Nanobody recognition of a helical face on an IS200-like transposase domain

A tyrosine stands out from one helix of the target, flanked by a phenylalanine and an arginine and offering both a ring to lean on and a hydroxyl for hydrogen bonds. The target is a transposase IS200-like domain-containing protein from Bacteroidota, possibly a single domain of it, and the binder is a nanobody. Nothing here was measured: all structures and effects on binding are computational predictions.

Target sequence: MPVRFQHDQQPNSIYFVTFTCYKWLPLFRETNAYDAVYKWFDSLYRNNIYVTGYVIMPNHVHALLYFPQMPKSLNTIIGNAKRFLAYQIIRRLEEKKPLTCWIHCMPV

Starting nanobody: QVQLQESGGGLVQAGGSLRLSCAVSGSVSGILETDWYRQAPGKQRELVASLDSRGRTYYADSVKGRFTITRDNAKNTVYLQMNSLKPEDTAVYYCHAIKITDTEDLGFRDYWGQGTQVTVSS

Residues are numbered sequentially along each chain, without an antibody numbering scheme. The nanobody's CDR3 lies across the target's Phe84 and that tyrosine, Tyr87, while CDR1 and CDR2 face its charged Lys39, Asp42 and Arg91. Every replacement is in the nanobody, and each mutant is compared with the parent sequence, the best design up to that point.

1. R54Y+I98M greatly reduces predicted binding. In the parent sequence, Arg54 of CDR2 forms a salt bridge with the target's Asp42, and Ile98 of CDR3 rests against its Tyr87. Tyrosine cannot supply the charge, and methionine is longer and more flexible than isoleucine. The mutant has no reliable modelled placement, and either replacement could be responsible.

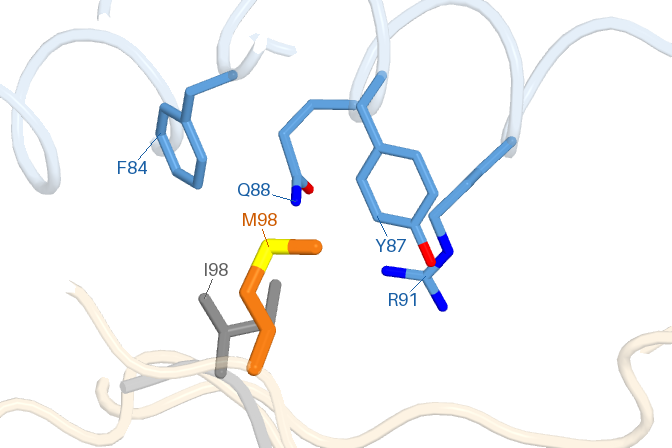
I98M beside the target's Tyr87 and Arg91, with the old side chain gray, the new one orange and target residues blue. In every panel, a dashed line is a polar contact in that particular model; the discussion ignores those that don't recur across predictions.

2. With I100W+D110Q, both in CDR3, predicted binding is improved. Ile100 lies against the target's Ser43, whereas the broad indole of Trp100 also reaches Phe84. Gln110 keeps the hydrogen bond that Asp110 makes to the target's Tyr87 and adds close contact with that residue. Fuller coverage of the aromatic pair plausibly explains the gain, though the credit cannot be divided. This mutant becomes the parent sequence.

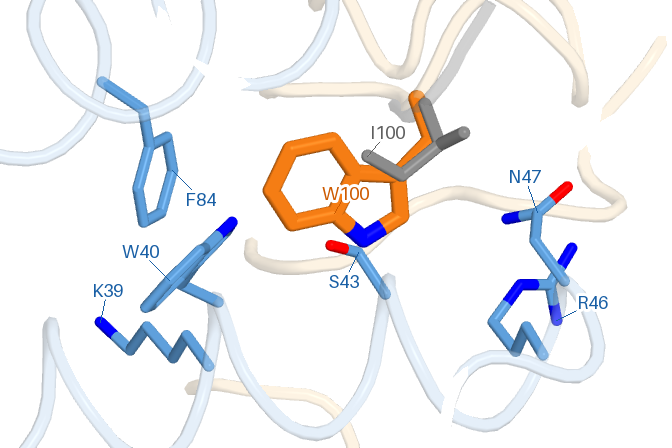
I100W with the target's Trp40, Ser43, Arg46 and Phe84.

3. R56E+Y58Q+T103S is disfavored by the calculation. In CDR2, Arg56 pairs with the target's Asp42, but the oppositely charged Glu56 finds no lasting partner. Tyr58 leans on the target's Arg92, which Gln58 only grazes. Position 103 in CDR3 is marginal either way, so the CDR2 losses are the likelier cause.

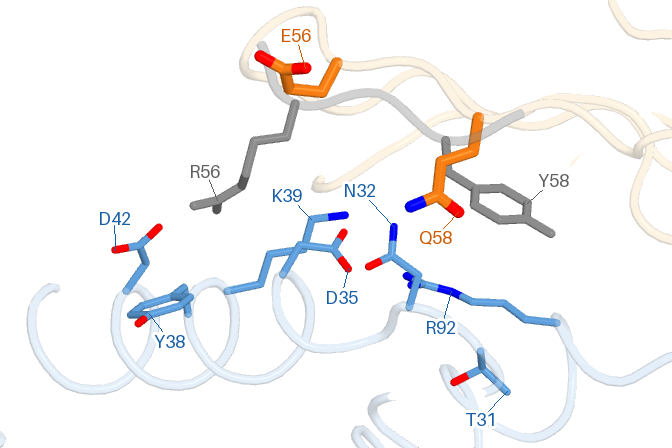
Y58Q and R56E near the target's Asp35, Asp42 and Arg92.

4. Predicted affinity increases with G30N+E33D+I98L. In CDR1, the shorter Asp33 preserves the salt bridges of Glu33 to the target's Lys39 and Arg91 and adds a hydrogen bond to Gln88. Leu98 meets the target's Tyr87 as isoleucine does, and position 30 still just brushes Arg46. The new hydrogen bond is an attractive explanation, although Trp100 also gains contact with the target's Arg46. All three replacements are carried forward.

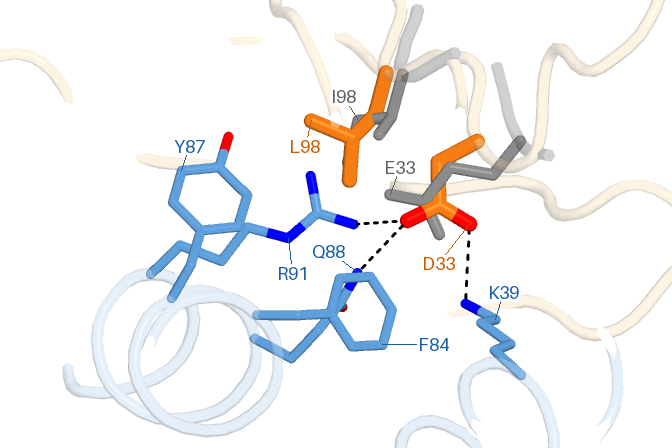
E33D and I98L among the target's Lys39, Tyr87, Gln88 and Arg91.

5. Y58K+D105F+F108N underperforms badly in silico, and no dependable complex emerges. Lys58 puts a positive charge where tyrosine lies against the target's Arg92 and hydrogen-bonds to its backbone. In CDR3, a bulky ring displaces Asp105 from beside the target's Thr76 and Asn80, while a small amide replaces the ring that covers Arg83, Phe84 and Tyr87. Any of these could be costly.

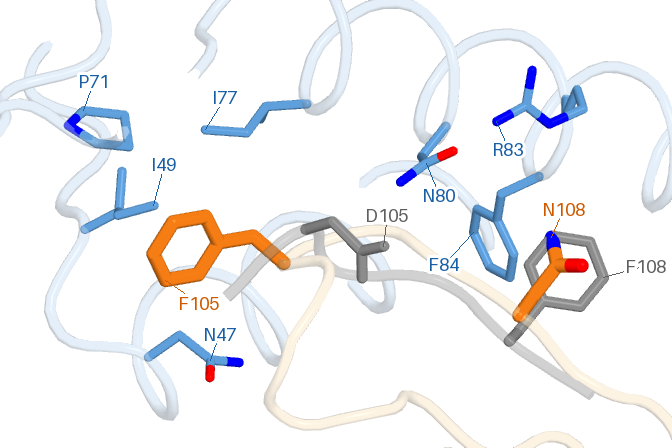
D105F and F108N near the target's Ile77, Asn80, Arg83 and Phe84.

6. L98I+W100I+T103N reduces predicted binding. Ile98 still meets the target's Tyr87, and Asn103, like threonine, hardly reaches Asn47. Ile100, however, retains only Ser43 of the target surface that tryptophan covers, giving up Arg46 and Phe84. Together with mutant 2, this suggests that a large ring suits position 100, though neither mutant tests it alone.

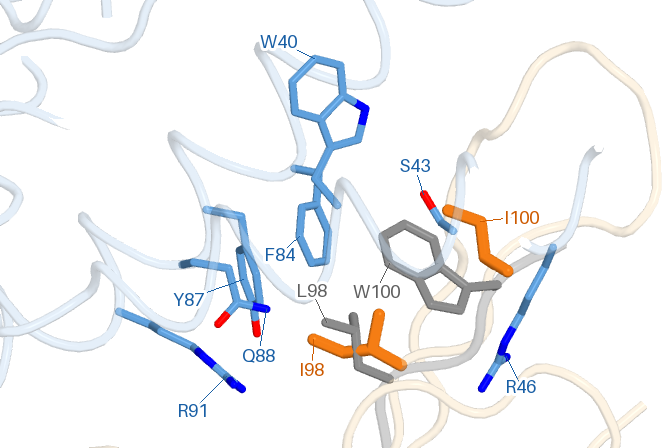
W100I and L98I with the target's Ser43, Arg46, Phe84 and Tyr87.

7. The calculation strongly disfavors D52R+L106P. Asp52 in CDR2 forms a salt bridge with the target's Lys39, which arginine would be expected to repel. Leu106 in CDR3 nestles among the target's Leu44, Asn47 and Ile77, where proline would offer less reach and constrain the loop. Both explanations remain inferences, since the mutant cannot be positioned with confidence.

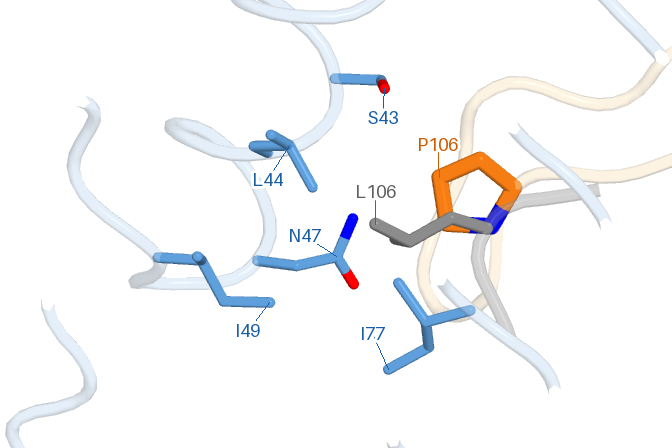
L106P beside the target's Leu44, Asn47 and Ile77.

8. For N30D+D35G+L98G, predicted affinity decreases sharply, leaving no trustworthy arrangement of the chains. Position 30 is peripheral, but the glycines remove two side chains at the centre of the site. These are the nanobody's Asp35 in CDR1, which pairs with the target's Arg91, and Leu98, which lies against its Tyr87. Glycine may also loosen the supporting strands.

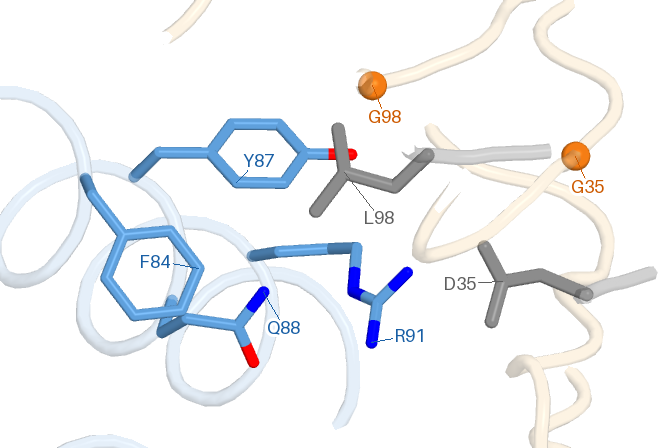
L98G and D35G facing the target's Tyr87 and Arg91.

9. Predicted binding is much reduced by Y58K+G107L+F108N. As in mutant 5, the nanobody loses the rings that meet the target's Arg92 and its Arg83, Phe84 and Tyr87, and its placement becomes uncertain. Asp105 is intact here, so the shared replacements are suspect. Yet Leu107 could also crowd CDR3, where glycine skims the target's Asn80 and Arg83.

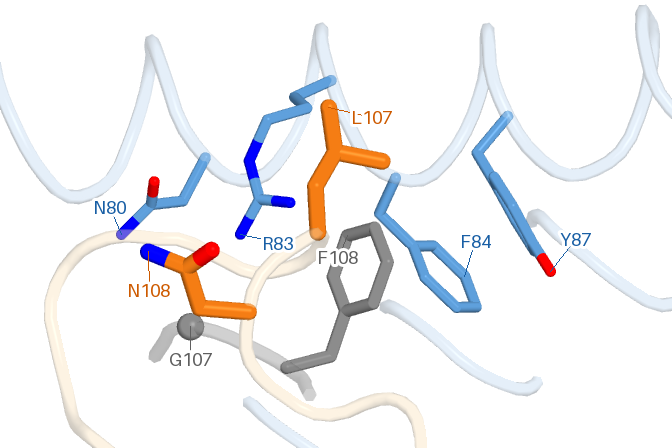
F108N and G107L laid onto the parent sequence's complex, near the target's Asn80, Arg83, Phe84 and Tyr87.

10. Y58N+L98V underperforms by a wide margin in silico. Val98 still touches the target's Tyr87, but Asn58 gives up the tyrosine's hold on Arg92 and merely brushes Glu95. The nanobody's Tyr37 also loses its hydrogen bond to Tyr87, and its Leu47 and Ser50 lose contact with the target's Arg91. The smaller side chains may allow this whole flank to shift.

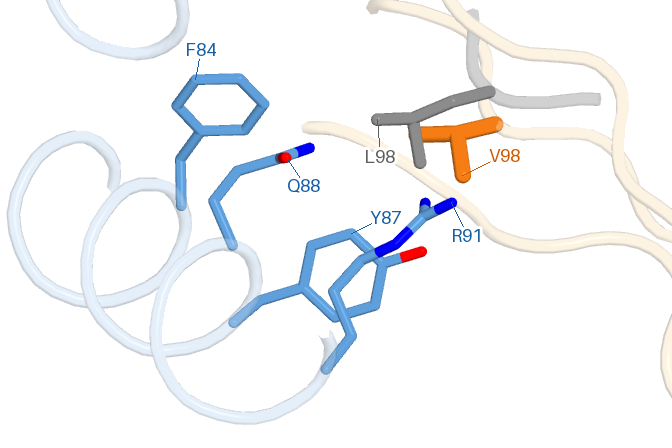
L98V beside the target's Phe84, Tyr87, Gln88 and Arg91.

11. L98G+D105Y is heavily disfavored by the calculation. Gly98 has no side chain to offer the target's Tyr87, and Tyr105 puts a large ring where aspartate fits against its Thr76. With no credible complex to inspect, this mutant cannot separate the two effects.

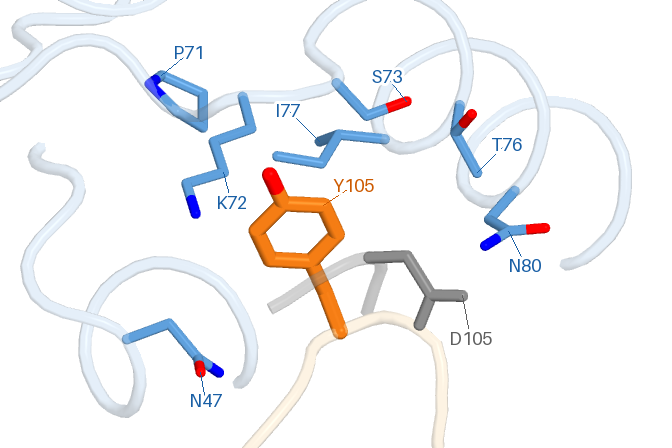
D105Y laid onto the parent sequence's complex, near the target's Lys72, Thr76 and Asn80.

12. D105Y alone greatly reduces predicted binding, again without a settled placement. In the parent sequence, Asp105 contacts the target's Thr76 and makes a backbone hydrogen bond with Asn80. Tyrosine has the same backbone, so its bulk or the lost charge probably upsets this part of CDR3. This replacement could account for mutant 11 by itself.

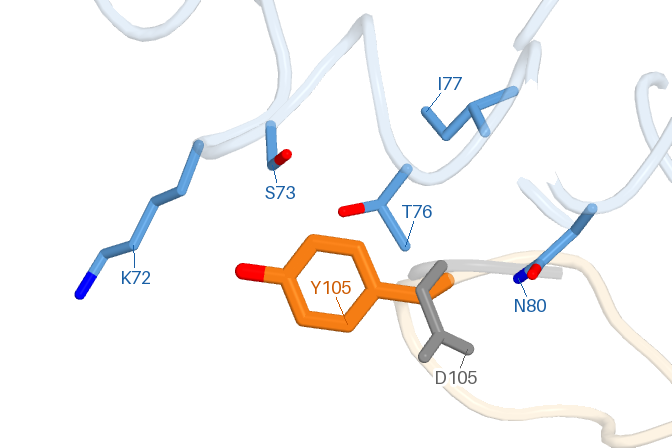
D105Y with the target's Ser73, Thr76, Ile77 and Asn80.

13. L32I outperforms the parent sequence in silico. Leu32 in CDR1 touches the target's Phe84, while Ile32 keeps that contact and also reaches Lys39. The residues are isomers, so the benefit probably comes from shape, with the branch nearer the backbone fitting better between the aromatic ring and the lysine. Ile32 is carried forward.

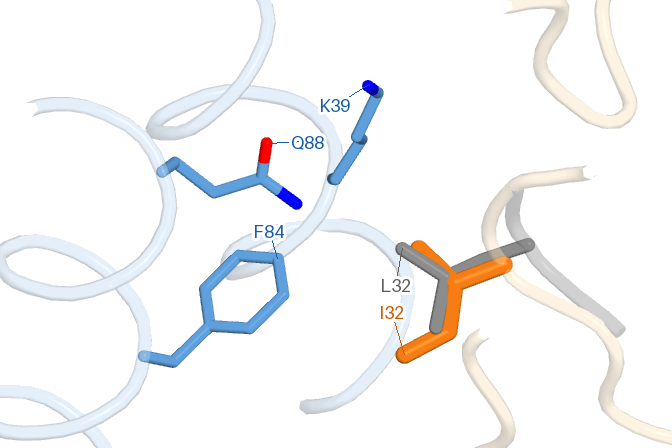
L32I among the target's Lys39, Phe84 and Gln88.

14. Predicted affinity decreases with I32D. Asp32 remains against the target's Lys39 but forms no salt bridge with it and lets go of Phe84. The nanobody's Trp100 also loses contact with the target's Trp40. Despite the nearby positive charge, this position appears to need a nonpolar side chain.

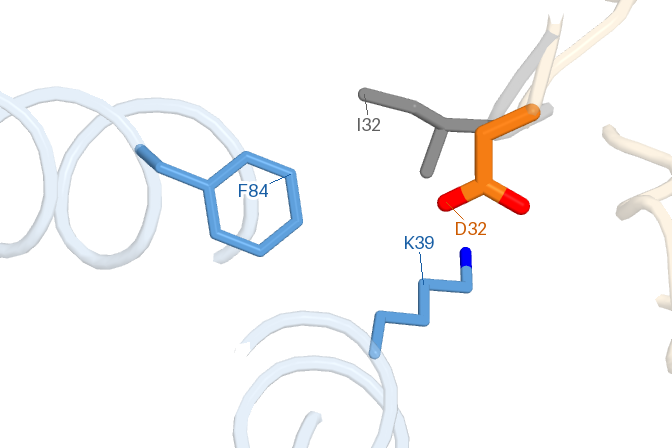
I32D next to the target's Lys39 and Phe84.

15. With D35E+L98P, predicted binding is markedly reduced. The nanobody's Glu35 keeps the charge of aspartate but not its salt bridge to the target's Arg91, and Ser50 loses its hydrogen bond to the same arginine. Pro98 leaves the target's Tyr87 and finds no other steady partner. Either the longer acid or distortion by proline could disturb the centre of the interface.

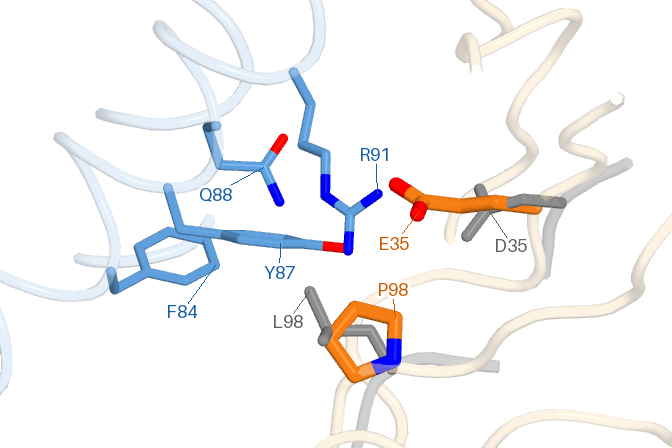
D35E and L98P opposite the target's Tyr87 and Arg91.

16. L98Y+D105E+F108Y, all in CDR3, is strongly disfavored by the calculation. Tyr98 extends beyond the target's Tyr87 to Phe84 and Arg91 and hydrogen-bonds to Gln88, while the nanobody's Asp33 loses its own bond to Gln88. Glu105 keeps the contacts of aspartate, and Tyr108 loses the target's Arg83. Crowding is possible, but the contacts do not explain so large a drop.

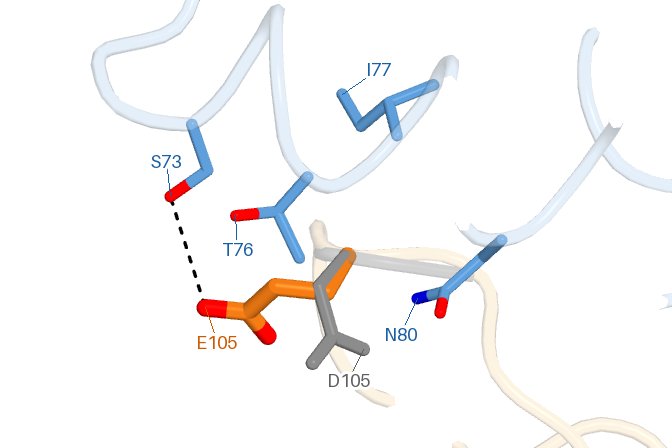
D105E beside the target's Ser73, Thr76, Ile77 and Asn80.

The best design overall is mutant 13, which carries G30N+L32I+E33D+I98L+I100W+D110Q. Its interface is modelled with confidence, and its predicted binding is much improved over the starting nanobody.

Final nanobody: QVQLQESGGGLVQAGGSLRLSCAVSGSVSNIIDTDWYRQAPGKQRELVASLDSRGRTYYADSVKGRFTITRDNAKNTVYLQMNSLKPEDTAVYYCHALKWTDTEDLGFRQYWGQGTQVTVSS

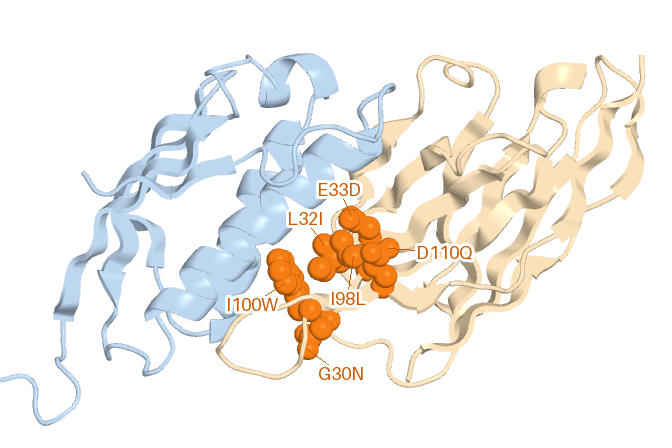
The whole final complex, with the target pale blue, the nanobody pale orange and side chains that differ from the start as orange spheres.

The predictions favor a binder that surrounds the target's Phe84 and Tyr87 with well-fitted nonpolar side chains: isoleucine at 32, leucine at 98, tryptophan at 100 and phenylalanine at 108. The nanobody's Tyr37 and Gln110 add hydrogen bonds to Tyr87, and its Leu106 covers the target's Leu44 and Ile77. Around this core, the favored design answers the target's Lys39 and Arg91 with aspartates at 33, 35 and 52. It also keeps arginines at 54 and 56 near the target's Asp42, and Tyr58 against its Arg92.

The clearest things to avoid, each tested alone, are tyrosine at 105 and aspartate at 32. Combined replacements also argue, less directly, against charge reversals in CDR2, loss of the rings at 58 and 108, proline at 106, and glycine, proline or tyrosine at 98. On this surface, the calculation appears to favor close fit and matched charge over added contacts as such.